Designing a minibinder against a lipocalin-like protein

A leucine on a loop of the target sits among side chains from the third and fourth helices of our starting binder. The target is a lipocalin-like domain-containing protein from Burkholderiaceae, and the binder is a 90-residue minibinder. Every structure and binding effect here is computed, and nothing has been measured.

The target sequence is MQAIGQERRNCTGPQPGTWALQSNTTEDLATGEKAELFGAHPSGYISYGPDCRMSAILIKEGRKPPNSFIPTDAERVDLYNGLVAYAGTYTIEGDKVSHHIDASWNQSWTGTTQVRQFRIEGKTLYIKTLPAKNPLTGKVSSSVLILVKVE

The starting binder is SLVERILRVLERRIREVERRSASGGGDAEENAAMRDALIRLLELFRKQVEPDDDPEVRAGRQRVLRTLEESPSLATLYAIEAQFEFGQPI

In silico complex, binder last:
Amino acid sequence: MQAIGQERRNCTGPQPGTWALQSNTTEDLATGEKAELFGAHPSGYISYGPDCRMSAILIKEGRKPPNSFIPTDAERVDLYNGLVAYAGTYTIEGDKVSHHIDASWNQSWTGTTQVRQFRIEGKTLYIKTLPAKNPLTGKVSSSVLILVKVE
Amino acid sequence: SLVERILRVLERRIREVERRSASGGGDAEENAAMRDALIRLLELFRKQVEPDDDPEVRAGRQRVLRTLEESPSLATLYAIEAQFEFGQPI
Repeated sequence: MQAIGQERRNCTGPQPGTWALQSNTTEDLATGEKAELFGAHPSGYISYGPDCRMSAILIKEGRKPPNSFIPTDAERVDLYNGLVAYAGTYTIEGDKVSHHIDASWNQSWTGTTQVRQFRIEGKTLYIKTLPAKNPLTGKVSSSVLILVKVE
Repeated sequence: SLVERILRVLERRIREVERRSASGGGDAEENAAMRDALIRLLELFRKQVEPDDDPEVRAGRQRVLRTLEESPSLATLYAIEAQFEFGQPI
């Protein structure tokens, strides 16, 4: 029986560091149409630790504080839709990183695994989401995030 | 189709808000925002031409239909609208 501390670690790779979001471009895979759903200048970070833990806080351009300390319903929806925030562990297999989420701004993600394709060139990280279908429209899309290492 | 049923419920909700506004009922600003949100959803769903054959799409549209039939809040309408832009997570 292997000791727990000697079991395979599946997070060995070039990920460790803090990576600042530069762009998020979504493509409709049927038409090739592209959109920057988080604006031209999104912000935030993905951090990967050598301890196999990761966190992401990704912010839509133009996300505003509410006009008062009691946000309106519209402000609450905009603030929710302008944020992606989650944390968990990560594993790496080939060109794929899996985020095993244990905390999330969207509770539907907590306890799920989100798989991304990745590539690192110097201090630039490219993350591509797998094709996913919009449950209202049926459109299949994928997003590419470009991030730059800051630490 | 589920889209046609959703369109009919949206049209009914728009008429309800318009009648409420005409009678001076409720909050005028909220009624206006509610009407505007419903009209935007009507336009978004009018553009949907794909059939309900896909189980995931059918389930998603059925959930919207039930939600609209249950007198949704303004926040709920905004959330449905946002789904057209962000459909899947990053």

That leucine is target L136. Binder V64, Q83 and F84 lie against it, and binder R61 hydrogen-bonds to its backbone. Elsewhere, the binder's fourth helix meets a target helix at D73, A74 and V77, while its tail reaches target F38, W109 and R116. Each round mutates the best design so far, which we call the template.

Round 1 makes Y78L/A82G/F84M/G87A, and predicted affinity is higher. Leucine 78 keeps the tyrosine's contacts with target A74 and V77 and adds a backbone hydrogen bond to target N81. Methionine 84 stays against target L136 and T137 and gains a backbone bond to N134. Binder positions 82 and 87 only graze the target. Binder F86 trades target F38 for W109 and N134, while binder R61 loses its bond. Replacing the rings may let the backbone settle closer, though no single mutation can take the credit. This becomes the template.

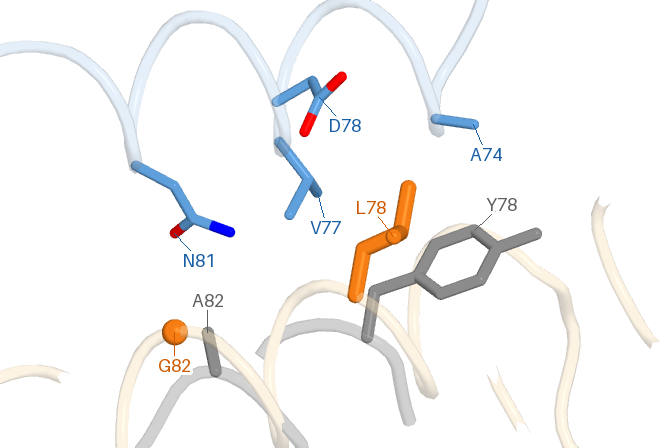
Y78L and A82G beside target A74, V77, D78 and N81, with old side chains gray, new ones orange and target residues blue. Throughout, dashed lines are the polar contacts of just the one model drawn; the text goes by what most predictions agree on, which may be fewer bonds.

Round 2, K47R/Q88W, is predicted to be harmless but no help. Binder position 47 has no lasting contact as lysine or arginine. At 88, glutamine rests on target A132, whereas tryptophan merely brushes target N106 and W109, so the large ring finds little to cover. The template stays.

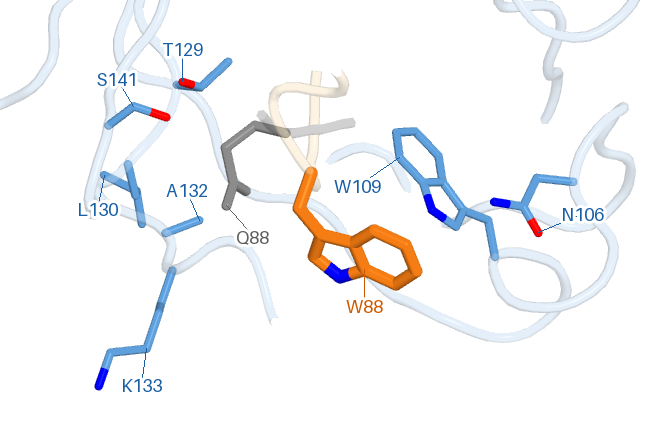
Q88W with target N106, W109 and A132.

With A75M/L78H in round 3, predicted affinity is much lower. Methionine 75 keeps target D73 but exchanges A74 for V77. Histidine 78 still touches target A74 and V77, yet the backbone bond to N81 disappears. Binder F86 also leaves target W109, although binder R61, Q88 and I90 gain contacts. Extra bulk at 75 or a polar ring on a nonpolar patch could be responsible. Neither mutation is kept.

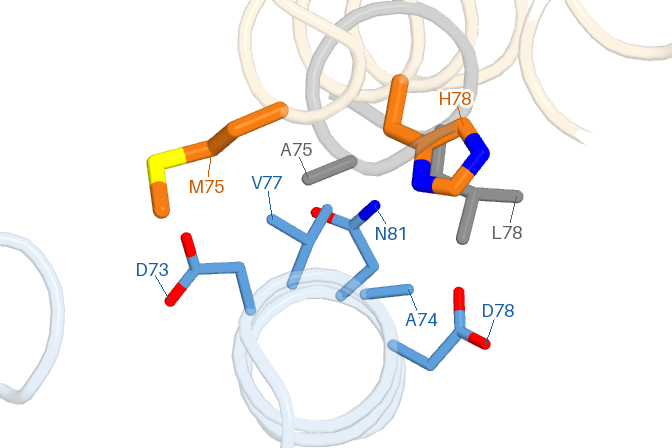
A75M and L78H facing target D73, A74, V77 and N81.

Round 4 tries V57M/L78V/Q88Y/P89D, leaving predicted affinity about the same. Methionine 57 retains target T137. Valine 78 shifts from target A74 to D78 while preserving V77 and the N81 bond. In the tail, tyrosine 88 gives up target A132, and aspartate 89 loses the proline's packing against target W109 and Q114 and its backbone bond to R116. The contacts do not explain why those losses cost so little. We keep the template.

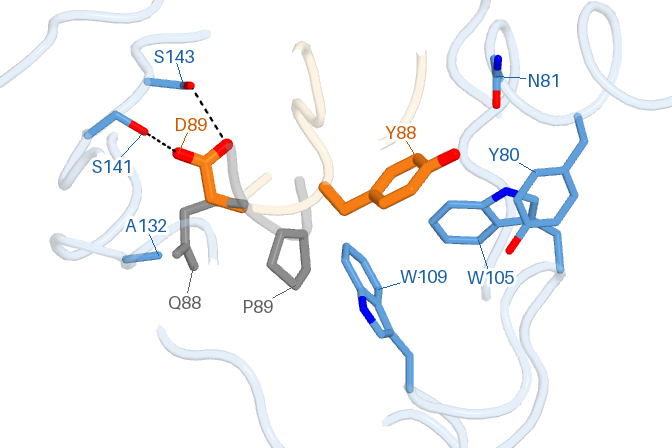
Q88Y and P89D near target W105, W109 and A132.

In round 5, Q48A/A79R is predicted to be helpful. Alanine 48 touches target T137 as glutamine did, and position 79 still only skims target V77. The differences lie elsewhere: binder V49 forms a backbone-to-backbone hydrogen bond with target T137, binder R61 regains the target L136 backbone, and binder E85 makes a salt bridge with target K60. Binder F86 loses its bond to target N134. A smaller residue at 48 may let the loops approach, but its effect is not isolated. Both mutations enter the template.

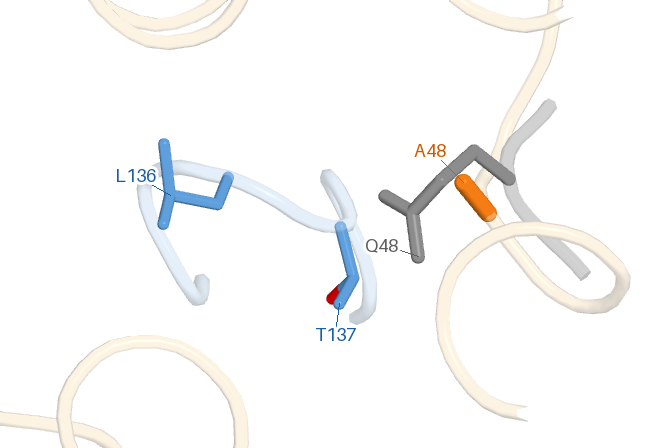
Q48A next to target L136 and T137.

Round 6 brings K47R/A48S, with no real change in predicted affinity. In this template, binder K47 forms a salt bridge with target E33, whereas arginine sits near the like charge of target K139. Serine 48, also small, maintains the contact with target T137. The salt bridge appears dispensable, and the template is unchanged.

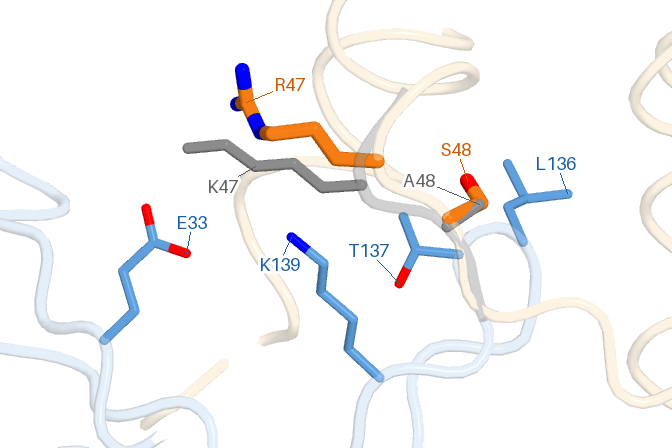
K47R and A48S with target E33, T137 and K139.

The round 7 design, L78G/E85P, is expected to be a weaker binder. Glycine 78 keeps the backbone bond to target N81 but has no side chain to cover A74 and V77. Proline 85 gives up the salt bridge to target K60 and, lacking an amide hydrogen, may disturb its helix. Either could outweigh the new contacts from binder F45 and R79. We set both aside.

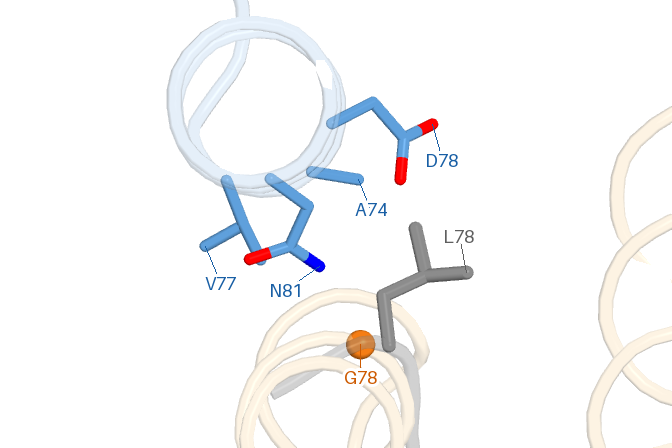
L78G opposite target A74, V77, D78 and N81.

Round 8 introduces A48Y/R61Y, and predicted affinity is lower. Both tyrosines lie against target T137, but the arginine's hydrogen bonds to the target L136 and T137 backbone are gone. Binder V49 loses its backbone bond too, and binder M84 leaves target L136. The rings seem to be poor substitutes for a close, hydrogen-bonded fit, and the template stands.

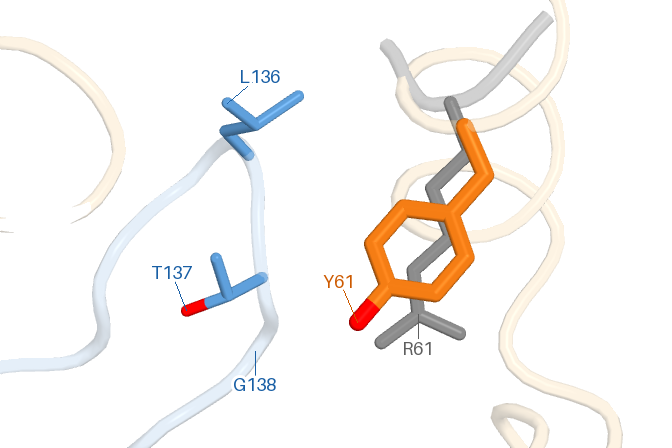
R61Y beside target L136, T137 and G138.

D52K/A75M/R79Y/E85N, in round 9, is predicted to be very harmful. Reversing the charge at 52 removes a salt bridge to target K133, and neutralizing 85 removes the one to target K60. Methionine 75 again moves from target A74 to V77, while tyrosine 79 remains marginal. Binder K47 and L74 also lose their partners. A75M has now appeared in two large drops, suggesting that space there is tight, although the lost charge pairs may contribute. Nothing carries forward.

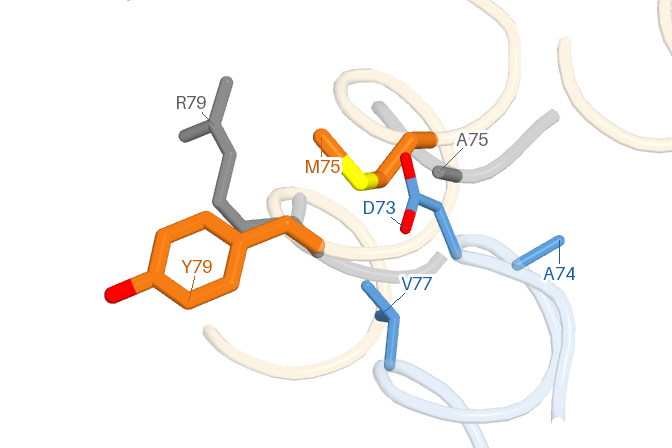
A75M and R79Y with target D73, A74 and V77.

Round 10 tests D54W/Q88Y, and predicted affinity holds roughly level. Tryptophan 54 leans on target K133 where aspartate made a salt bridge. Tyrosine 88 reaches target P135, replacing faint contacts with W109 and A132. The added packing may simply offset the lost charge pair. The template remains as it is.

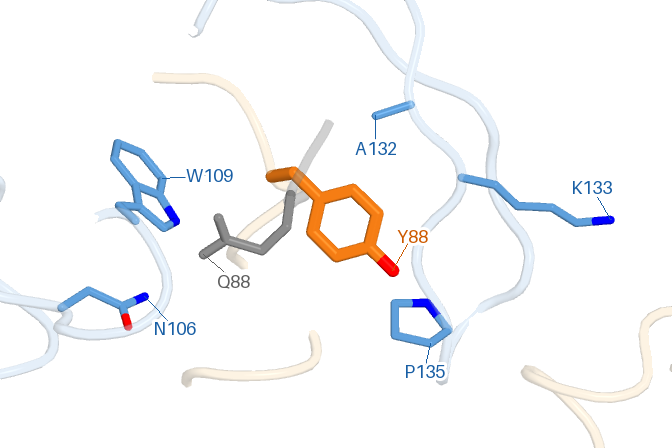
Q88Y among target W109, A132 and P135.

For round 11, R61L/I90E gives lower predicted affinity. Leucine 61 cannot supply the arginine's side-chain hydrogen bonds to target L136 and T137. Isoleucine 90 only grazes target Q114 in this template, and glutamate finds no stable partner. Together with round 8, this points toward binder R61, though neither round changes it alone. Both mutations are dropped.

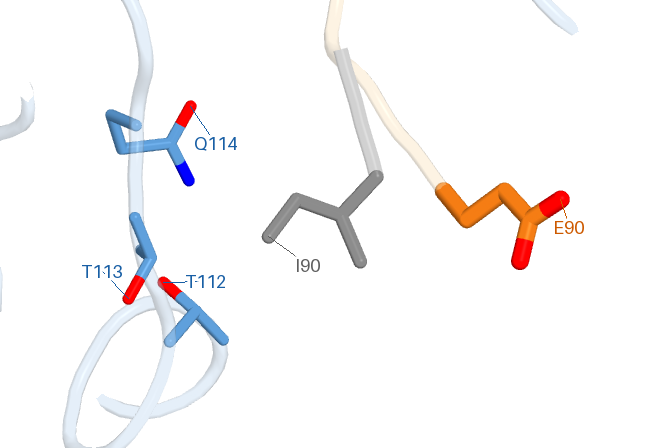
I90E near target T112, T113 and Q114.

Round 12, E56S/Q83F, is expected to give neither a stronger nor a weaker binder. Position 56 stays at the fringe of target P135. Phenylalanine 83 exchanges a backbone bond to target N134 for nonpolar contact with P135 and L136, apparently an even trade. We continue with the same template.

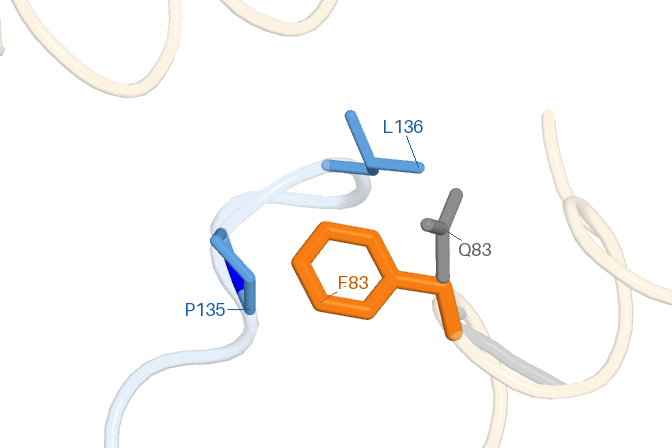
Q83F alongside target P135 and L136.

In round 13, L44F/L78V makes predicted affinity much lower. Phenylalanine 44 loses the leucine's slight contact with target T137. Valine 78 behaves as in round 4, touching target V77 and D78 and retaining the N81 bond. Because valine is tolerated there, albeit in different company, suspicion falls on L44F. The contacts do not account for so large a drop; perhaps the ring disrupts the binder's own packing. The pair is discarded.

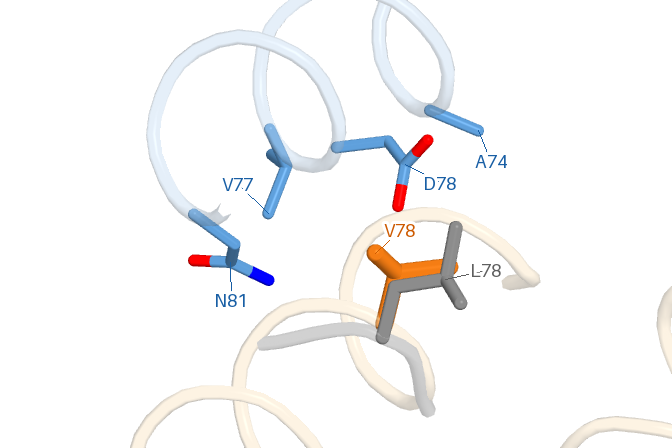
L78V facing target A74, V77, D78 and N81.

Round 14 makes I80V/M84K, which is predicted to be harmful. Position 80 hardly reaches target L136 either way. Lysine 84 loses the methionine's contacts with target L136 and T137 and its backbone bond to N134. A charged tip probably suits this largely nonpolar spot poorly, and new contacts from binder L44, F45 and V57 do not compensate. The template stays.

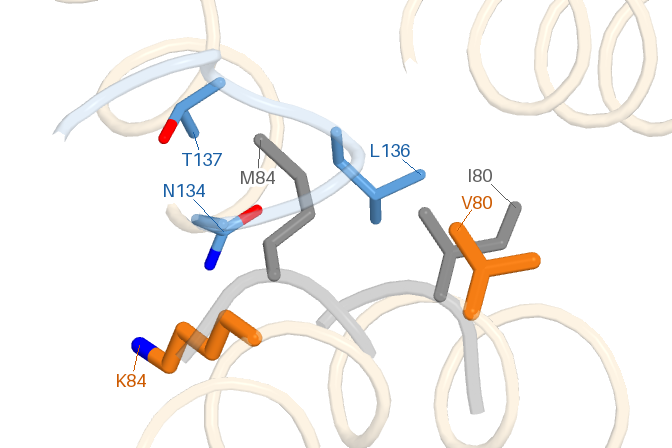
I80V and M84K with target N134, L136 and T137.

With F45W/G60R, the round 15 design is expected to be a stronger binder. Both old residues only skim target L136. Now tryptophan 45 rests against it, arginine 60 lies along target P135, and binder F86 recovers its backbone bond to target N134. The larger side chains plausibly enclose the target loop more fully, though we cannot separate their effects. This becomes the template.

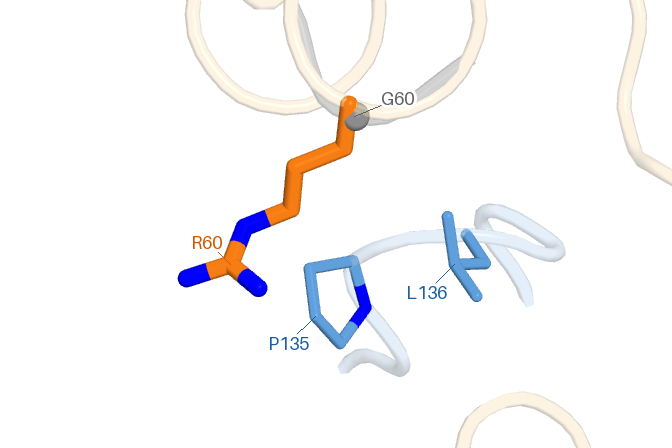
G60R beside target P135 and L136.

Round 16 tries L78Y/I80V, and predicted affinity is lower. Tyrosine 78 keeps target A74, V77 and the N81 bond, and adds D78. Valine 80 loses a faint contact with target L136. These contacts offer little explanation. I80V also appears in round 14, so we cannot simply blame the tyrosine. Neither is adopted.

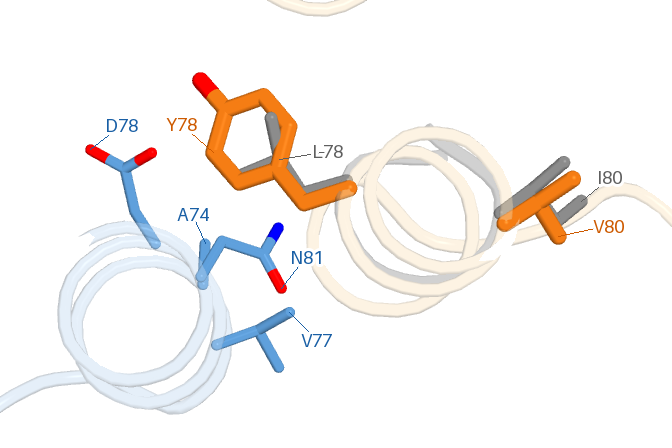
L78Y and I80V with target A74, V77, D78 and N81.

The best design is therefore the one from round 15, carrying F45W/Q48A/G60R/Y78L/A79R/A82G/F84M/G87A. Its predicted affinity is much higher than the starting binder's, and its interface is modelled with confidence.

Its sequence is SLVERILRVLERRIREVERRSASGGGDAEENAAMRDALIRLLELWRKAVEPDDDPEVRARRQRVLRTLEESPSLATLLRIEGQMEFAQPI

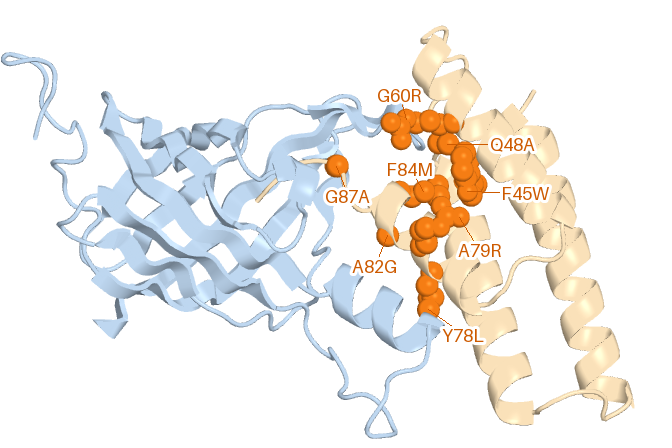
The whole final complex, with the target pale blue, the binder pale orange and side chains that differ from the start as orange spheres.

So what does this target want? Since mutations always come in groups here, each positional lesson is an inference. The predictions favor surrounding target P135, L136 and T137 with binder W45, V57, V64, M84 and the long side chain of R60. They also favor hydrogen bonds to that loop's backbone, from binder R61 and from V49 beside a small residue at 48. Against target D73, A74 and V77, they favor alanine at binder 75 and a medium nonpolar side chain, such as leucine, at 78.

In the best model, binder F86 and P89 cover target W109, binder I90 meets a nonpolar patch around target F38, and binder acids at 52, 54 and 85 pair with target lysines. Binder positions 47, 54, 83, 88 and 89 nevertheless tolerate the replacements tried. The predictions disfavor designs that add bulk at binder 44 or 75, put glycine or histidine at 78, shorten I80, charge position 84, or give up R61 or the acids at 52 and 85.